Researcher: The target is a HicB family antitoxin of a type II toxin-antitoxin system from Actinopolyspora.

Target sequence: MSQPHTQLSVFLRQGEWLLDEAAFAVGGQHYSPTQCRRAATVLDELAAALRQHADLLPSGEPTTGELPTGEPPTEPPPDDRDDEPDG

Starting minibinder sequence: STVMRIIRRFQKRPLKEAAEWTEEFSDKLFAYIKRATLKWIEVTQRAVPKLRKERDVEKIISITINALYQIENELSEDDLEVIAQYLFYRALYQ

Predicted complex (target, then binder):
Amino acid sequence: MSQPHTQLSVFLRQGEWLLDEAAFAVGGQHYSPTQCRRAATVLDELAAALRQHADLLPSGEPTTGELPTGEPPTEPPPDDRDDEPDG
Amino acid sequence: STVMRIIRRFQKRPLKEAAEWTEEFSDKLFAYIKRATLKWIEVTQRAVPKLRKERDVEKIISITINALYQIENELSEDDLEVIAQYLFYRALYQ
Repeated sequence: MSQPHTQLSVFLRQGEWLLDEAAFAVGGQHYSPTQCRRAATVLDELAAALRQHADLLPSGEPTTGELPTGEPPTEPPPDDRDDEPDG
Repeated sequence: STVMRIIRRFQKRPLKEAAEWTEEFSDKLFAYIKRATLKWIEVTQRAVPKLRKERDVEKIISITINALYQIENELSEDDLEVIAQYLFYRALYQ
């Protein structure tokens, strides 16, 4: 749930490795059509992830589903606060 | 240890032959990369530059052993073998 930027960073690092391996294997004449297609699919996925990330950055327009506050309910309820003594 | 068992298997034949690029190896490596964590990526990617300039087989094996030990608790023996093969390939087929 948290750390969407971390998830993208890992995905980019996976892509970086895949492309480094592809460049090496293509240079050695060992990159098959199947490998080409799989790498292309990953590149499409990376492109989509980057576009989605760009839409979430401050210069992107938020959707109408924006909550009044993004306040997470992680605070424990304050029990020591005085309740009004009443009857 | 699992790492040393893997290394001994590679040493039963010429290392260059054992690390030959095949479609089967490529498929296994691709599957590994697609599920790799940041730690696996960093350990492997840090080893490759060290291997690129190395010609001493003993040092190539030592670098590979060190890399495998850093991630051995997270991977199956089959996955560790794929990584060993990858590192040997990168060292021997510049």

Modeller: All the structures and binding outcomes here are computed predictions, not measurements.

Researcher: What does I41L do to the binder?

Modeller: I41, in helix 4, rests against target R13, Q14 and W17. The mutant ranks lower than the start, which remains the running best. No reliable binding pose emerges. Leucine is the same size as isoleucine but branches farther from the backbone, so shape may matter here.

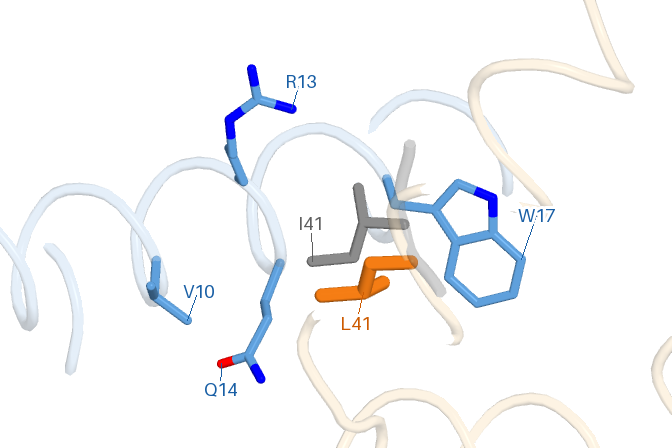
Binder I41L beside target V10, R13, Q14 and W17, with the old side chain gray, the new one orange and target residues blue. Throughout, dashed lines are the polar contacts of just the one model drawn; the text counts only contacts that most of the models share.

Researcher: And I41A?

Modeller: This shortens the same side chain, which meets target R13, Q14 and W17, to a methyl group. It ranks lower and is dropped. The binder's placement is uncertain; alanine probably leaves too little nonpolar surface to cover that patch.

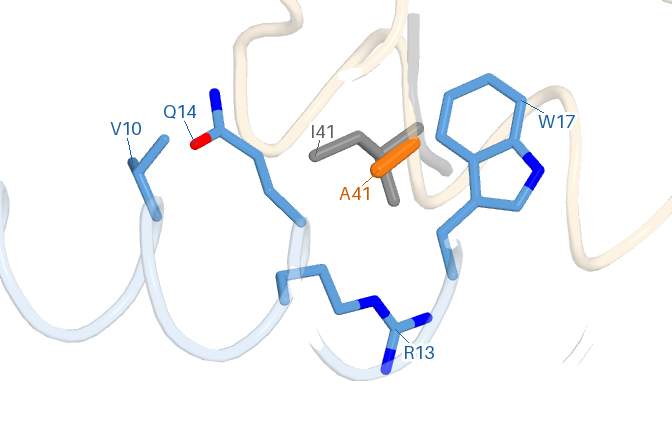
Binder I41A with target V10, R13, Q14 and W17.

Researcher: What about I83W in helix 6?

Modeller: I83 has no consistent contact with the target. The ranking is about the same, so isoleucine stays. The tryptophan reaches target W17, as do binder A36 and W40, while binder Q45 leaves that ring to hydrogen bond with target E16. The rearrangement brings no evident net benefit.

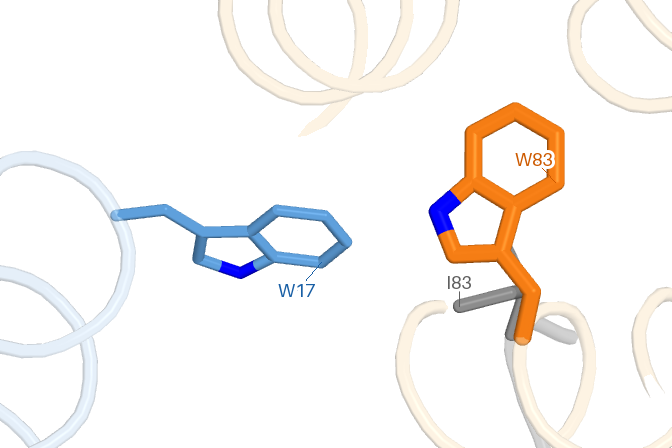
Binder I83W with target W17.

Researcher: How does Y86R fare?

Modeller: Y86, also in helix 6, lies against target W17 and hydrogen bonds to it. This mutant ranks lower and is set aside. The prediction cannot settle on a pose, which suggests that a flexible, charged side chain is a poor substitute for an aromatic ring here.

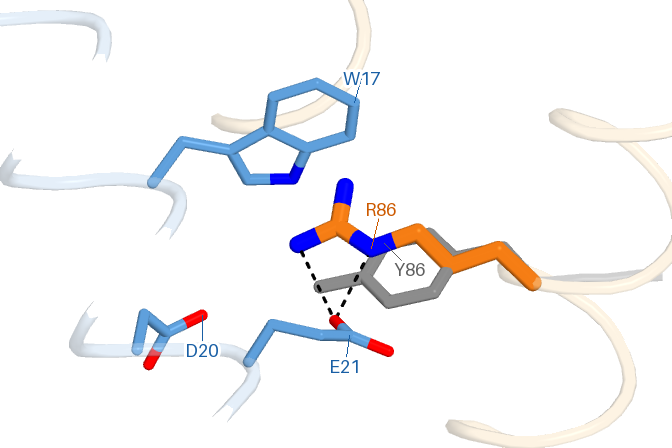
Binder Y86R with target W17, D20 and E21.

Researcher: What happens with A36F?

Modeller: A36, in the loop between helices 3 and 4, has a backbone hydrogen bond with target Q14. The ranking hardly moves, and alanine stays. Phenylalanine leans on Q14 instead. Binder L29 and T44 gain interactions with target W17, but binder F30, Y32 and I33 lose contacts, so the changes may cancel.

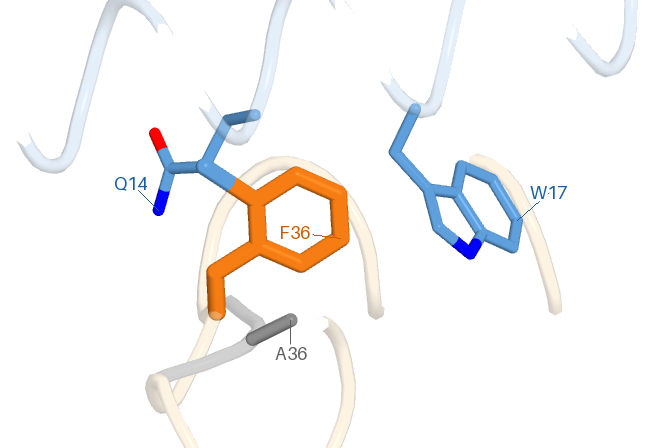
Binder A36F with target Q14 and W17.

Researcher: And W21P?

Modeller: Binder W21 sits in a loop and touches target H30. The mutant ranks far higher and becomes the running best. Proline still meets H30, now joined by binder Y93, while at target W17 binder A36 gains contact and Y32 and Q45 lose it. Proline restricts the backbone, so it may hold the loop ahead of helix 3 in a shape that suits the target.

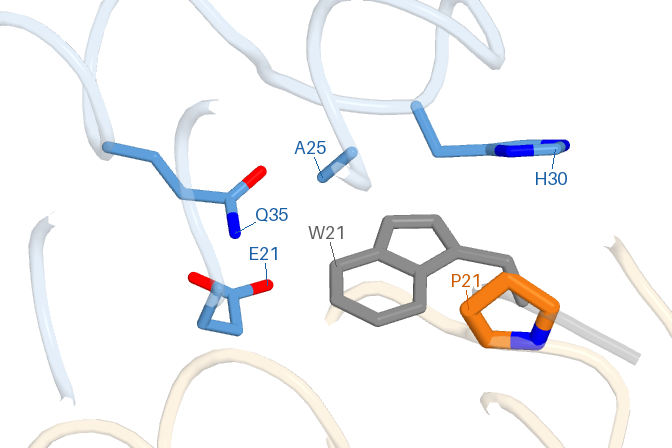
Binder W21P with target E21, A25, H30 and Q35.

Researcher: With P21 in place, what does W40Q do?

Modeller: W40, in helix 4, makes no lasting contact with the target. The substitution ranks higher and is carried forward. Glutamine makes none either. Binder Y32 and Q45 return to target W17, A36 leaves it, and Q45 loses a hydrogen bond to target R13. These shifts don't clearly explain the gain; a polar residue may simply suit this position better.

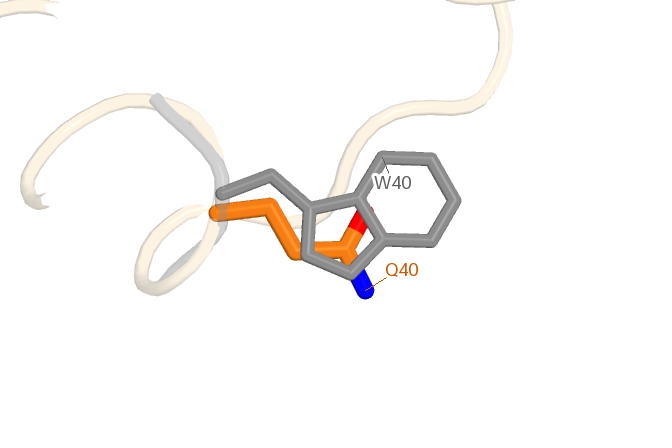
Binder W40Q, with no target residue near enough to be drawn.

Researcher: What about Y86H?

Modeller: In the running best, Y86 hydrogen bonds to target W17 and touches both W17 and E21. The two designs rank about level, so tyrosine stays. Histidine preserves those contacts, although binder K34 loses a backbone hydrogen bond with target Q14. Taken with the arginine result, this suggests the position needs an aromatic ring that can hydrogen bond.

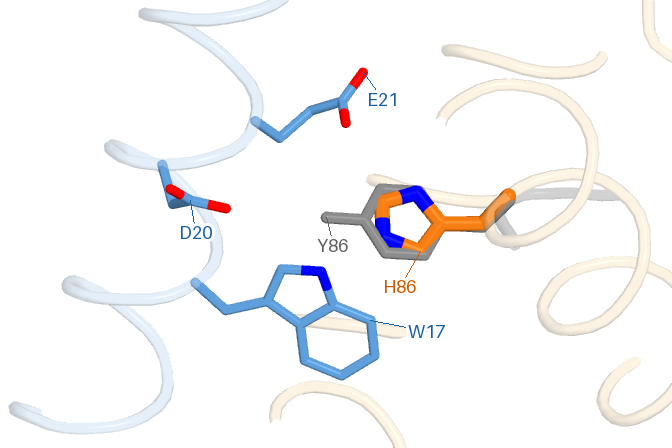
Binder Y86H with target W17, D20 and E21.

Researcher: And Y93F?

Modeller: Y93, in the loop at the binder's end, rests on target H30. Removing its hydroxyl leaves the rank essentially unchanged, and the substitution is not kept. Phenylalanine only grazes target F24 and H30, so the hydroxyl and a snug fit here seem to matter little.

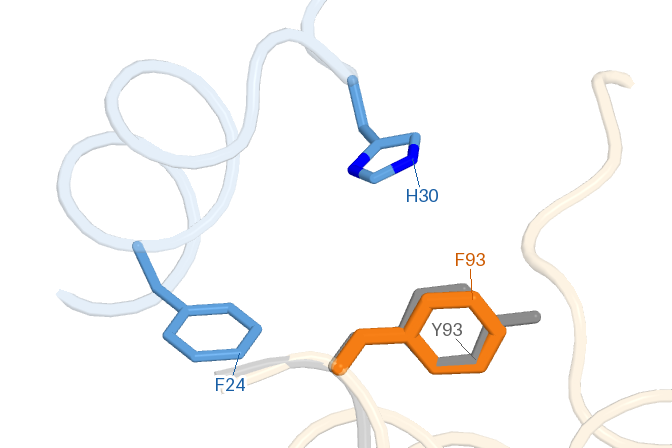
Binder Y93F with target F24 and H30.

Researcher: How does I41L do alongside P21 and Q40?

Modeller: Isoleucine still lies against target R13, Q14 and W17. The mutant ranks far lower and is discarded. Leucine reaches the same residues, while binder Q45 slips off W17. That hardly accounts for so large a drop; the finer fit of the side chain may be responsible.

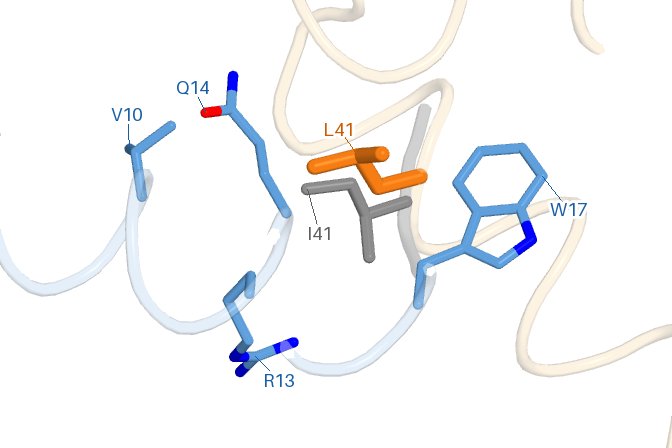
Binder I41L with target V10, R13, Q14 and W17.

Researcher: What about E42R and P49R together?

Modeller: Both are in helix 4, where E42 forms a salt bridge with target R13 and P49 has no regular target partner. The pair ranks higher, and both join the running best. Neither arginine contacts the target consistently, but binder A36 regains target W17 and binder Q94 reaches target F24. Replacing proline may steady the helix, and added positive charge may suit this acidic target, but neither substitution can be credited alone.

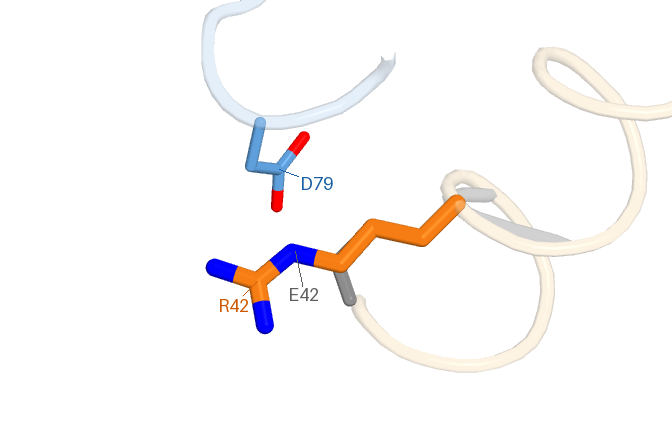
Binder E42R with target D79, the old binder overlaid on the new pose.

Researcher: And I41M with Q45K?

Modeller: In helix 4, I41 touches target R13, Q14 and W17, and Q45 also touches W17. This mutant ranks lower, so neither is kept. Methionine retains isoleucine's partners. Lysine gives up W17 and forms a salt bridge with target E16, but sits near the positive target R13. Charge repulsion, methionine's different shape or both could be the cost.

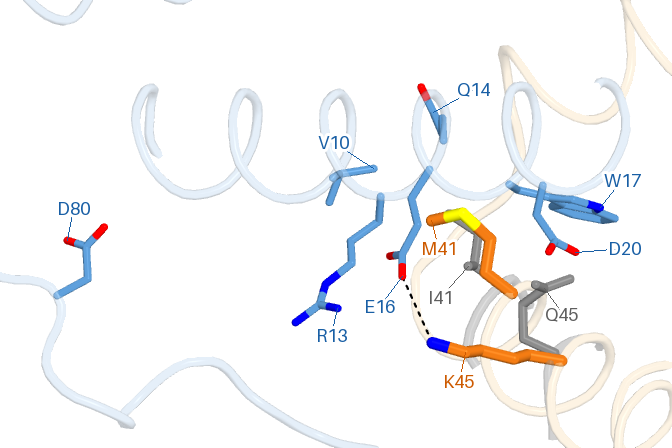
Binder I41M and Q45K with target residues including R13, Q14, E16 and W17.

Researcher: What does Y32L do?

Modeller: Y32, in helix 3, lies against target W17. Leucine ranks higher and enters the running best. It keeps that contact, and binder I83 now reaches W17 too. A smaller nonpolar side chain may let helices 3 and 6 close more neatly around the ring.

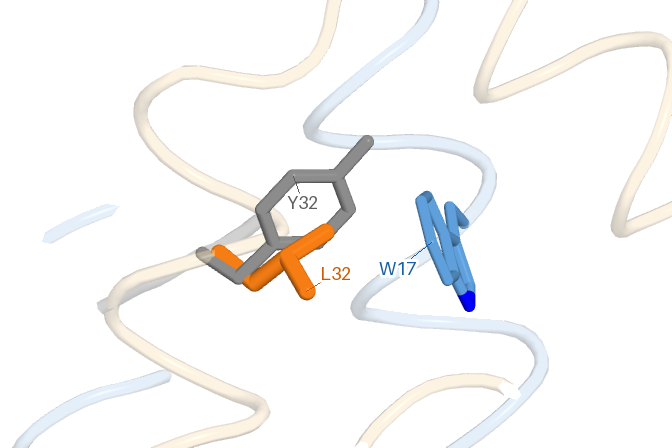
Binder Y32L with target W17.

Researcher: How about I41P?

Modeller: The isoleucine being replaced meets target R13, Q14 and W17. The result ranks far lower, and I41 stays. Proline touches only W17; binder Q45 also loses a hydrogen bond to target D20, and binder Y93 comes away from target F24. Proline covers less surface and, lacking a backbone amide hydrogen, may distort helix 4.

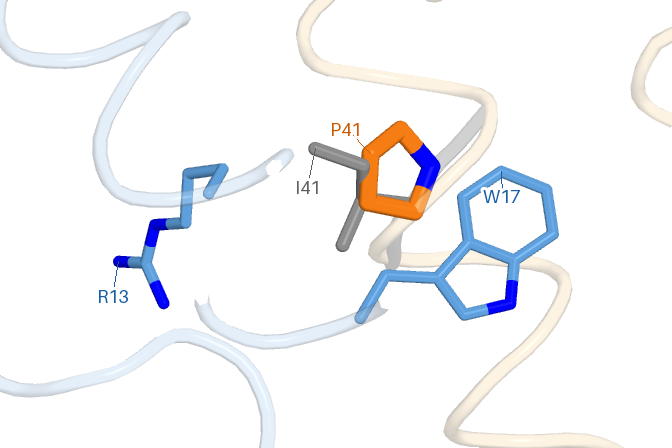
Binder I41P with target R13 and W17, the old binder overlaid on the new pose.

Researcher: And A36W?

Modeller: This loop alanine now touches target W17 and has its backbone hydrogen bond with target Q14. Tryptophan ranks far lower and is rejected. It keeps both interactions, but helix 3 contacts shift: binder L32 loses target W17, I33 loses target Q14, and L29 moves from target E21 to W17. Binder S26 and T44 gain hydrogen bonds. Phenylalanine was tolerated in the starting design, so the larger ring, or less room in this design, may cause crowding.

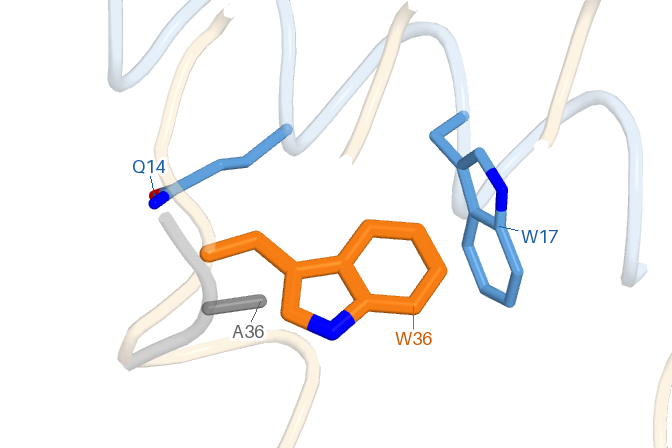
Binder A36W with target Q14 and W17.

Researcher: What does I41L do now that the binder has L32, R42 and R49?

Modeller: I41 has the same target neighbours, R13, Q14 and W17. The mutant ranks lower, leaving the running best as it is. Leucine keeps those neighbours, but hydrogen bonds from binder K34 to target Q14 and binder Q45 to target D20 disappear. Its branching may nudge the surrounding interface out of position.

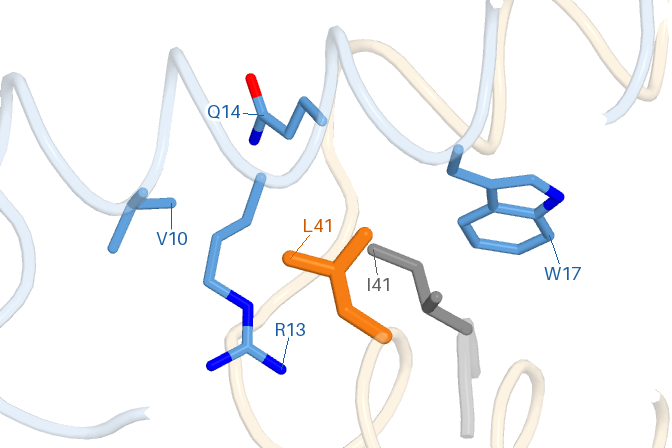
Binder I41L with target V10, R13, Q14 and W17.

Researcher: And S26Q?

Modeller: S26, in helix 3, sits against target Q35. The mutant ranks about equal, so serine stays. Glutamine keeps that contact and hydrogen bonds to Q35 and the backbone of target H30, while binder K34 meets target V42. The new bonds may only repay the cost of shedding water and ordering a longer side chain.

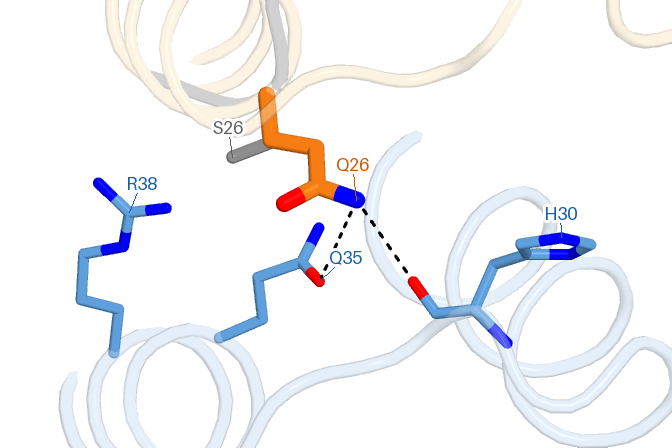
Binder S26Q with target H30, Q35 and R38.

Researcher: Which design is best overall?

Modeller: The one carrying W21P, Y32L, W40Q, E42R and P49R. It ranks far higher than the start, and its interface is predicted with confidence.

Its sequence: STVMRIIRRFQKRPLKEAAEPTEEFSDKLFALIKRATLKQIRVTQRAVRKLRKERDVEKIISITINALYQIENELSEDDLEVIAQYLFYRALYQ

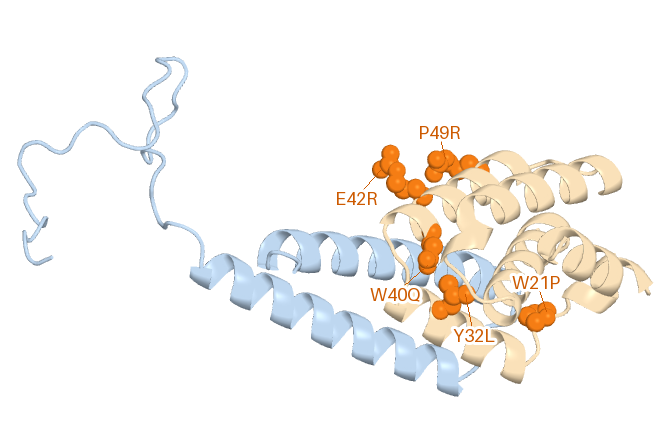
The whole final complex, with the target pale blue, the binder pale orange and side chains that differ from the start as orange spheres.

Researcher: What does this target want from a binder?

Modeller: The predictions favor a close, largely nonpolar enclosure for target W17, built from binder L32, I33, A36, I41, T44, Q45, I83 and Y86. Position 41 prefers isoleucine to leucine, alanine or proline. Position 32 does better with leucine than tyrosine, and 86 suits a hydrogen bonding ring, either tyrosine or histidine.

Around that core, binder F30 covers target L18, R38 and V42, and binder Y89, R90, Y93 and Q94 gather at target F24. Binder D27, K34 and R90 form modelled salt bridges with target R38, E45 and D20, respectively, though no substitution tests them. Beyond the core, the predictions favor proline at binder position 21, glutamine at 40, and arginines at 42 and 49 taken together.

They disfavor tryptophan at 36, arginine at 86, and methionine at 41 paired with lysine at 45. Extra contacts alone, as with W83 or Q26, bring no clear gain in predicted binding; the fit around target W17 and the backbone supporting the interface appear to count for more.